User: The target is DNA primase from Oscillospiraceae.
Target sequence: MYRHYPEELIEEIRISNDILSVVGEYVKLERKGKNYFGLCPFHSEKTPSFSVDPSKQLYYCFGCGKGGSVIQFVMDAENLDYIEAIKLLAERARIQLPEGSSEEERNIARKSRSF
Starting minibinder: GNDDAIAAFIKKGVKEFAKNHPELFKEMMALIKAAKKGDDKKLSEEAVEELARGLPENEAAMFYFLFDFMLDKELED

In silico complex, binder last:
């Protein structure tokens, strides 16, 4: 599946936005061994089923099945599409994105038709 | 407590992953078995990444969590 940004740039943005730092703004995380656990911000549950692995920079909720990198987390937490989440995280990390004029227009059009 | 609940959720995730992705689950278990035989864990993680490349991100994340959980259980035993 092709993305409009080079994979190297996406990886830089992902690495520059520490998932514990980002997720910690939404979820009270507690360390259990190598990983962190908390109550999922995306569904209602009394048991901490939301997991974060800081070495791999991934999250997964065993209660609702949401998971991925910090990019996916921001998509879910802020209700953003992939490109919008990338732009938000790039700004957060002060990473300059290439001018993607056709990309900007295509993203807006696609999201307007997604229902 | 919470540790038992977390382990129960992860074990449930293993069953769901095996049900939904039986061939990938077999490959994951083969990689874990190879890592237990003393192969470089770095090589196993790279192989797991290649297998997860076609999965949606949430399923790829689950795959990595299950791999890490299963590897730690194998090493503890």
């Amino acid at each position: 599946m092709y993305r409009h940004y080079p994979e190297e740039l996406i990886e830089e943005i992902r690495i520059s936005n520490d998932i514990l730092s980002v997720v910690g703004e939404y979820v009270k995380l507690e360390r259990k061994g190598k990983n962190y656990f908390g109550l999922c911000p995306f569904h209602s549950e009394k048991t901490p089923s939301f997991s974060v692995d800081p070495s791999k920079q991934l999250y997964y909720c065993f209660g609702c099945g949401k998971g991925g990198s910090v990019i996916q987390f921001v998509m879910d937490a802020e209700n953003l599409d992939y490109i919008e989440a990338i732009k938000l995280l790039a700004e957060r990390a002060r990473i300059q994105l290439p001018e993607g004029s056709s990309e900007e227009e295509r993203n807006i059009a696609r999201k307007s038709r997604s229902f | 407590g919470n540790d038992d609940a977390i382990a129960a959720f992860i074990k449930k995730g293993v069953k769901e992953f095996a049900k939904n992705h039986p061939e990938l689950f077999k490959e994951m278990m083969a990689l874990i078995k190879a890592a237990k035989k003393g192969d470089d864990k770095k090589l196993s993680e790279e192989a797991v990444e290649e297998l997860a490349r076609g999965l949606p991100e949430n399923e790829a994340a689950m795959f990595y969590f299950l791999f890490d959980f299963m590897l730690d259980k194998e090493l503890e035993d």

Expert: All structures and binding outcomes here are computed predictions, with no experimental measurements behind them.

User: Categorise the binder mutations E57->S + N58->D + A61->K: affinity-enhancing, reducing or neutral.

Expert: Strongly affinity-reducing, by prediction. In the starting design, these helix 4 residues touch the target's L58, Y60, G67 and G68, and N58 hydrogen-bonds to its G65 backbone. The variant cannot be placed reliably, so no one mutation can be blamed.

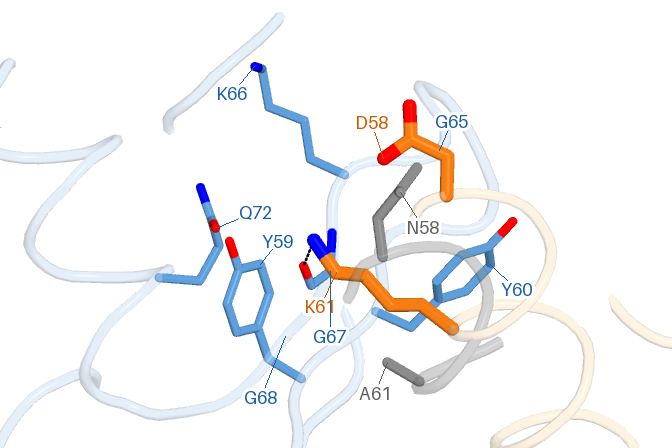
A61->K and N58->D near the target's Y60 and G65 to G68, with old side chains gray, new ones orange and target residues blue. Only one of the repeated predictions is pictured each time, with dashes for its possible hydrogen bonds; a bond that most other predictions lack is treated as absent in the text.

User: Is I10->M a good or bad idea for binding?

Expert: A good idea: predicted affinity rises, and this becomes the parent sequence. Both side chains reach from helix 1 to the target's F62. Flexible methionine may fit the ring better, though the contacts alone don't explain the gain.

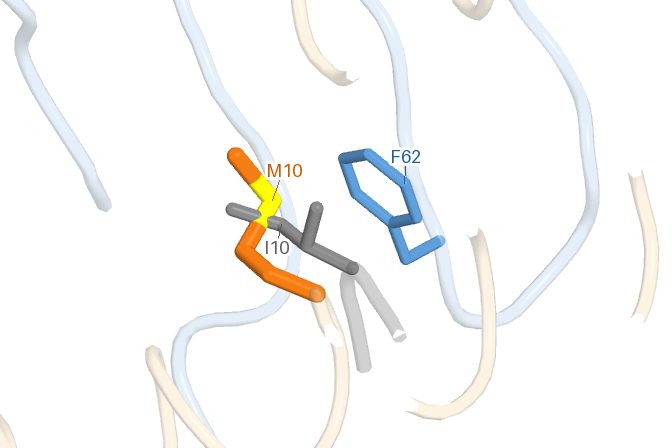
I10->M beside the target's F62.

User: Say whether I6->Y + E57->D + L66->E hurts or helps.

Expert: It is predicted to hurt. Positions 6 and 66 still meet the target's F37 and F62, respectively, but E66 puts a charge against a hydrophobic ring. The shorter D57 loses E57's hydrogen bonds to the target's S69. Either could contribute.

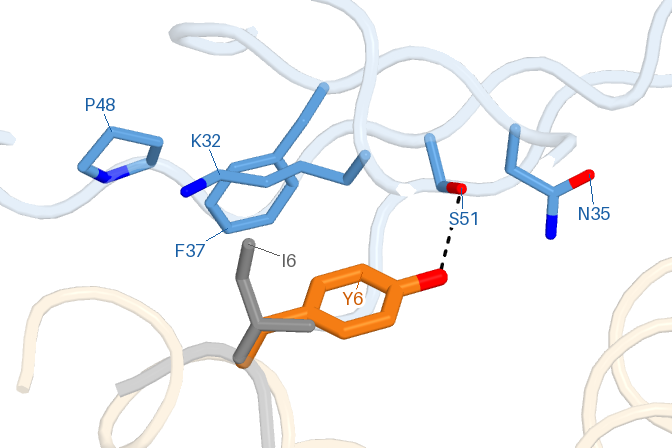
I6->Y near the target's K32, F37 and P48.

User: Does E27->Q + N58->K + F65->I leave binding better or worse than the parent sequence?

Expert: Better, as modelled, and all three carry forward. Position 27 has no lasting target contact either way. K58 trades a hydrogen bond to the target's G65 for contact with Y60 and K66. The smaller I65 gives up the target's N35, V52 and L58 but keeps S51, D53, Y59, Y60 and F62. The credit cannot be divided.

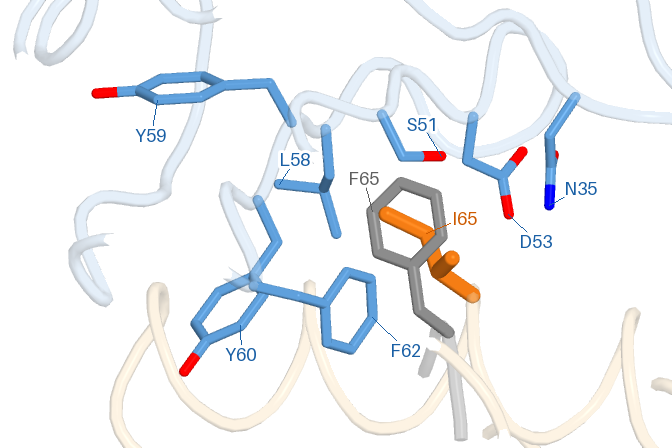
F65->I among the target's S51, Y59, Y60 and F62.

User: How would you categorise A5->E?

Expert: Affinity-neutral in the predictions, so A5 stays. Alanine only grazes the target's T47. Glutamate rests against that loop residue, apparently to little benefit.

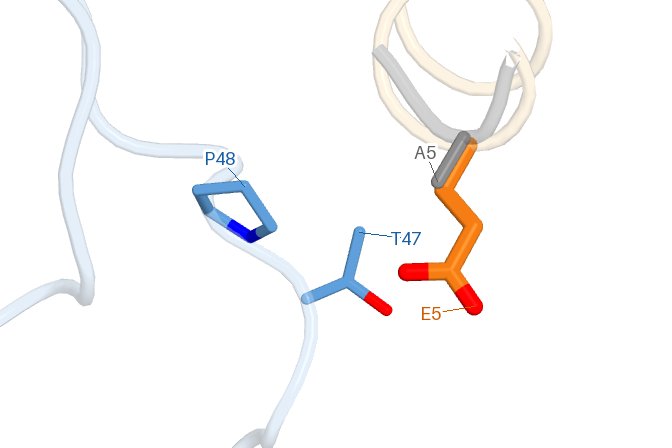
A5->E beside the target's T47 and P48.

User: I6->R: good idea or bad?

Expert: Neither, really. Computed binding holds steady, and I6 stays. Arginine keeps the target's K32 and F37, loses P48 and brings positive charge near K32. Meanwhile, the binder's F9 gains the target's F62 and G63, which may compensate.

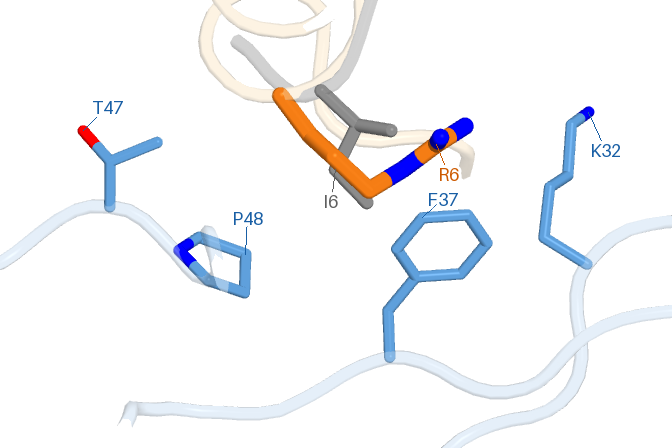
I6->R near the target's K32, F37 and P48.

User: Does E57->I help or hurt?

Expert: Neither, by prediction, so E57 stays. Isoleucine loses the hydrogen bond to the target's S69 backbone, but still touches G68 and S69 and adds L58. Hydrophobic contact plausibly makes up for the bond.

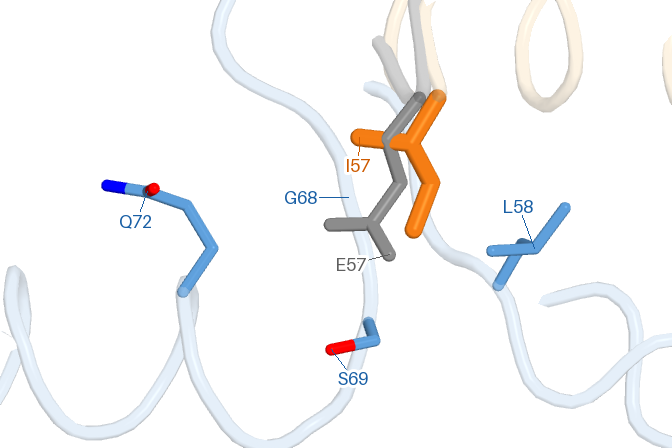
E57->I beside the target's L58, G68 and S69.

User: Is binding better or worse with A61->V?

Expert: Far worse, as modelled. Alanine sits against the target's L58. Valine also reaches Y60, but the binder's E57 loses its hold on the target's G68 and S69. The branched side chain probably wedges this end of helix 4 away.

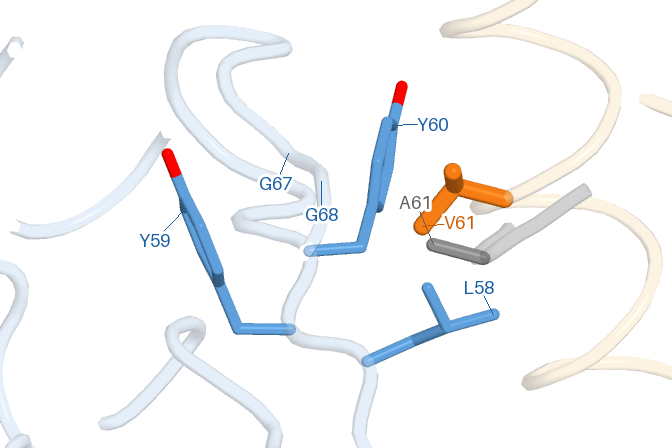
A61->V against the target's L58 and Y60.

User: Categorise I65->V.

Expert: Predicted to be affinity-reducing. One carbon smaller, valine keeps the target's S51 and F62 but loses D53, Y59 and Y60. It seems to underfill the site.

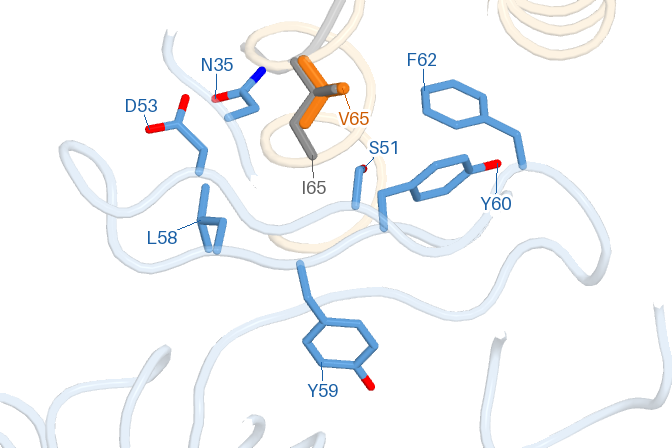
I65->V near the target's S51, Y59, Y60 and F62.

User: Is I65->Y a good idea or a bad one?

Expert: A bad one: predicted binding drops sharply, and no dependable binding arrangement emerges. Phenylalanine was accommodated here in earlier designs, so ring size alone is an unlikely cause. The added hydroxyl may not fit where isoleucine meets the target's S51 and Y60.

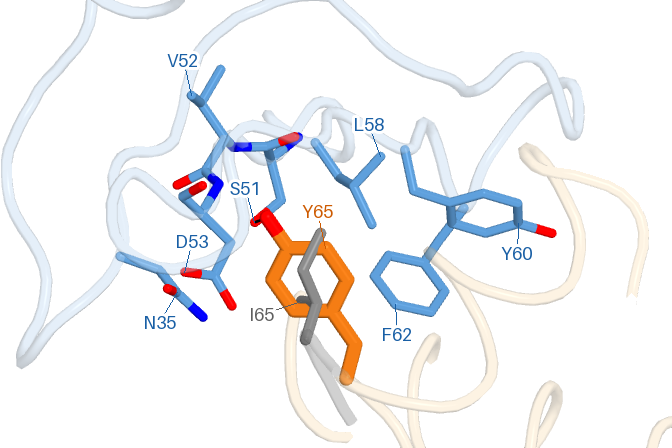
I65->Y among the target's S51, V52, D53 and Y60.

User: Say whether E57->H helps or hurts.

Expert: It hurts predicted binding. Glutamate's contacts with the target's G68 and S69 disappear, including the hydrogen bond. Unlike isoleucine, histidine finds no lasting contact in exchange, which likely explains the difference.

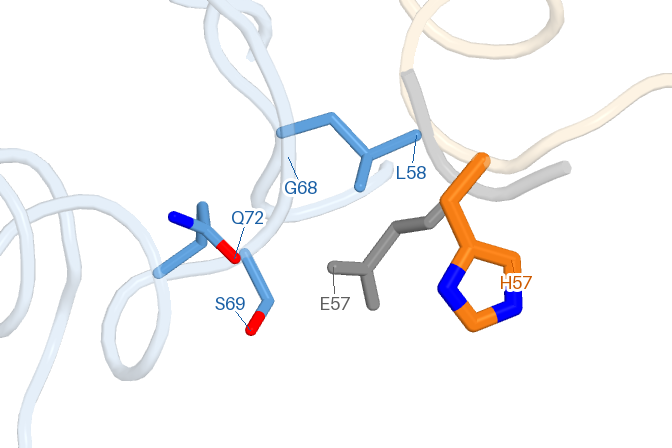
E57->H near the target's L58, G68 and S69.

User: Does I6->M + Y64->D + D68->S improve on the parent sequence or fall behind it?

Expert: It falls far behind in predicted binding. M6 keeps the target's F37 but loses K32 and P48. D64 still touches the target's K56 and L58, but replaces a ring with negative charge near D53. S68 loses the hydrogen bond to the target's N35. Their separate costs are unknown.

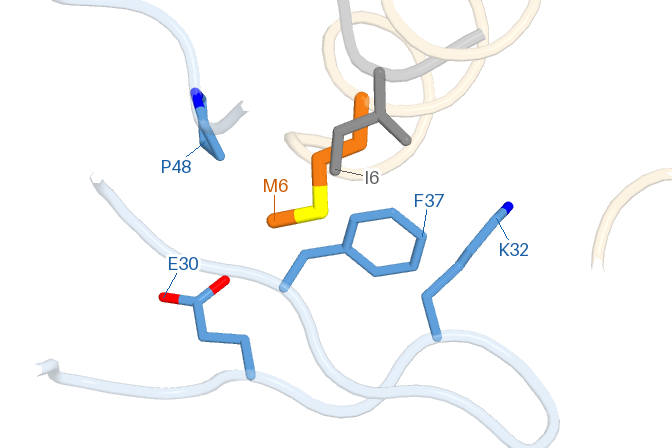
I6->M near the target's K32, F37 and P48.

User: Which category fits I6->W + A61->S + I65->D?

Expert: Strongly affinity-reducing, by prediction, with the binder's placement left uncertain. W6 adds bulk where isoleucine met the target's F37, and S61 adds polarity by its L58. D65 would put an acid among the target's aromatic residues and near D53, a plausible but unisolated cause.

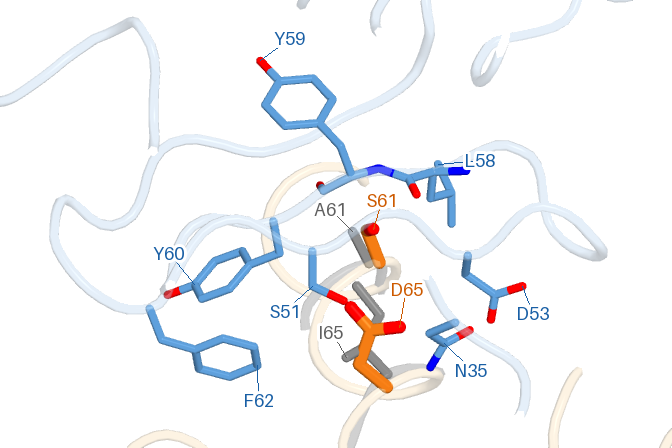
I65->D and A61->S laid onto the parent's pose, near the target's D53, L58 and Y60.

User: D68->N: good or bad for binding?

Expert: Good: predicted affinity rises, and this becomes the parent sequence. Aspartate hydrogen-bonds to the target's N35 but sits near the like-charged D53. Asparagine keeps that bond, adds one to D53 and touches K34, probably turning repulsion into attraction. The binder's K58 and I65 also gain hydrogen bonds, to the target's G65 and N35 respectively.

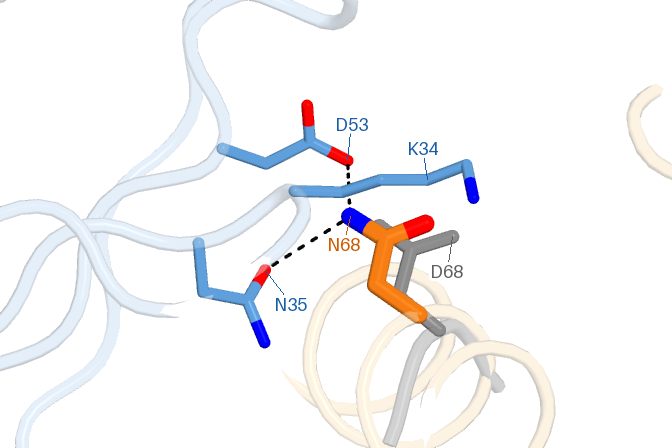
D68->N beside the target's K34, N35 and D53.

User: Does Y64->R hurt or help?

Expert: It hurts predicted binding badly. Tyrosine lies against the target's K56 and L58. Arginine gains a salt bridge to D53, but loses L58 and brings positive charge near K56. The bridge apparently cannot offset those costs.

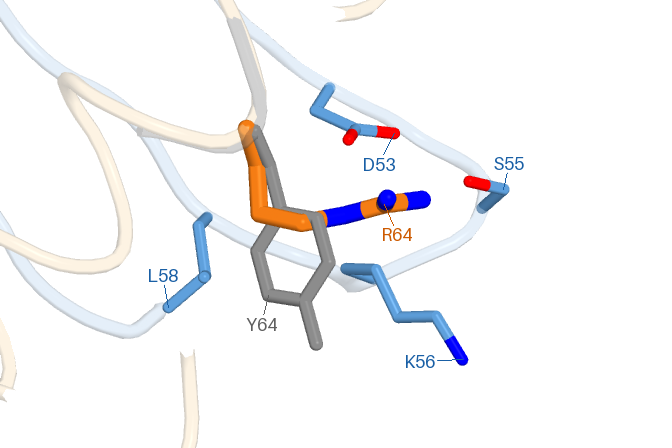
Y64->R near the target's D53, K56 and L58.

User: Tell me whether M10->L + E49->Q + A61->Y leaves binding better or worse.

Expert: Far worse, as computed, with no trustworthy placement. L10 alters the side chain meeting the target's F37 and F62, and Q49 removes the charge that paired with its K56. Y61 may crowd the target's L58, consistent with the valine result, but its effect is not isolated.

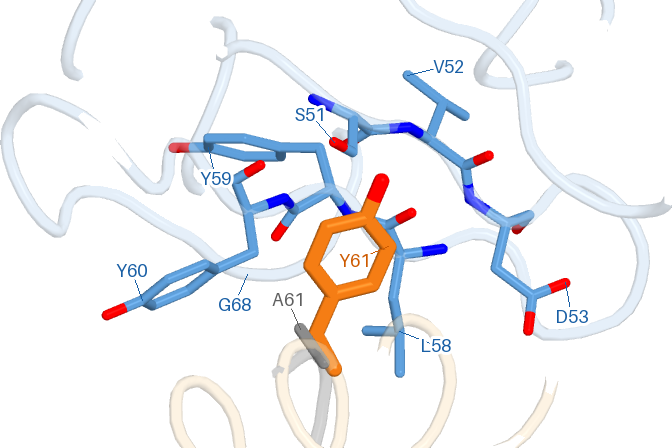
A61->Y laid onto the parent's pose, near the target's L58, Y59 and Y60.

User: Which design is best overall?

Expert: The one carrying I10->M + E27->Q + N58->K + F65->I + D68->N. It is predicted to bind far better than the start, with a confidently modelled interface.

Final sequence: GNDDAIAAFMKKGVKEFAKNHPELFKQMMALIKAAKKGDDKKLSEEAVEELARGLPEKEAAMFYILFNFMLDKELED

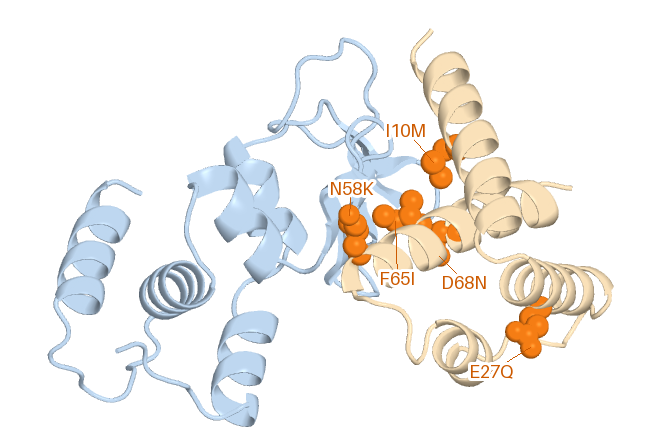
The whole final complex, with the target pale blue, the binder pale orange and side chains that differ from the start as orange spheres.

User: What does this target want from a binder?

Expert: The predictions favor hydrophobic side chains of the right size on helix 4: isoleucine at 65 against the target's S51, Y59, Y60 and F62, and small alanine at 61 and tyrosine at 64 against its L58. The binder's M62 and L66 add contact with the target's F62, as do F9 and the favored M10 from helix 1.

Around this core, they favor a neutral amide at 68, bonding to the target's N35 and D53, and glutamate or isoleucine at 57, reaching its G68 and S69. The binder's K58 lies along the target's G65 to G67, and its acidic D3, E45, E49 and D72 pair with target lysines, though none was tested alone. Positions 5 and 6 each tolerate a charged replacement.

The predictions disfavor extra bulk at 61, valine or tyrosine at 65, histidine at 57, arginine at 64, and negative charge at 68 beside the target's D53.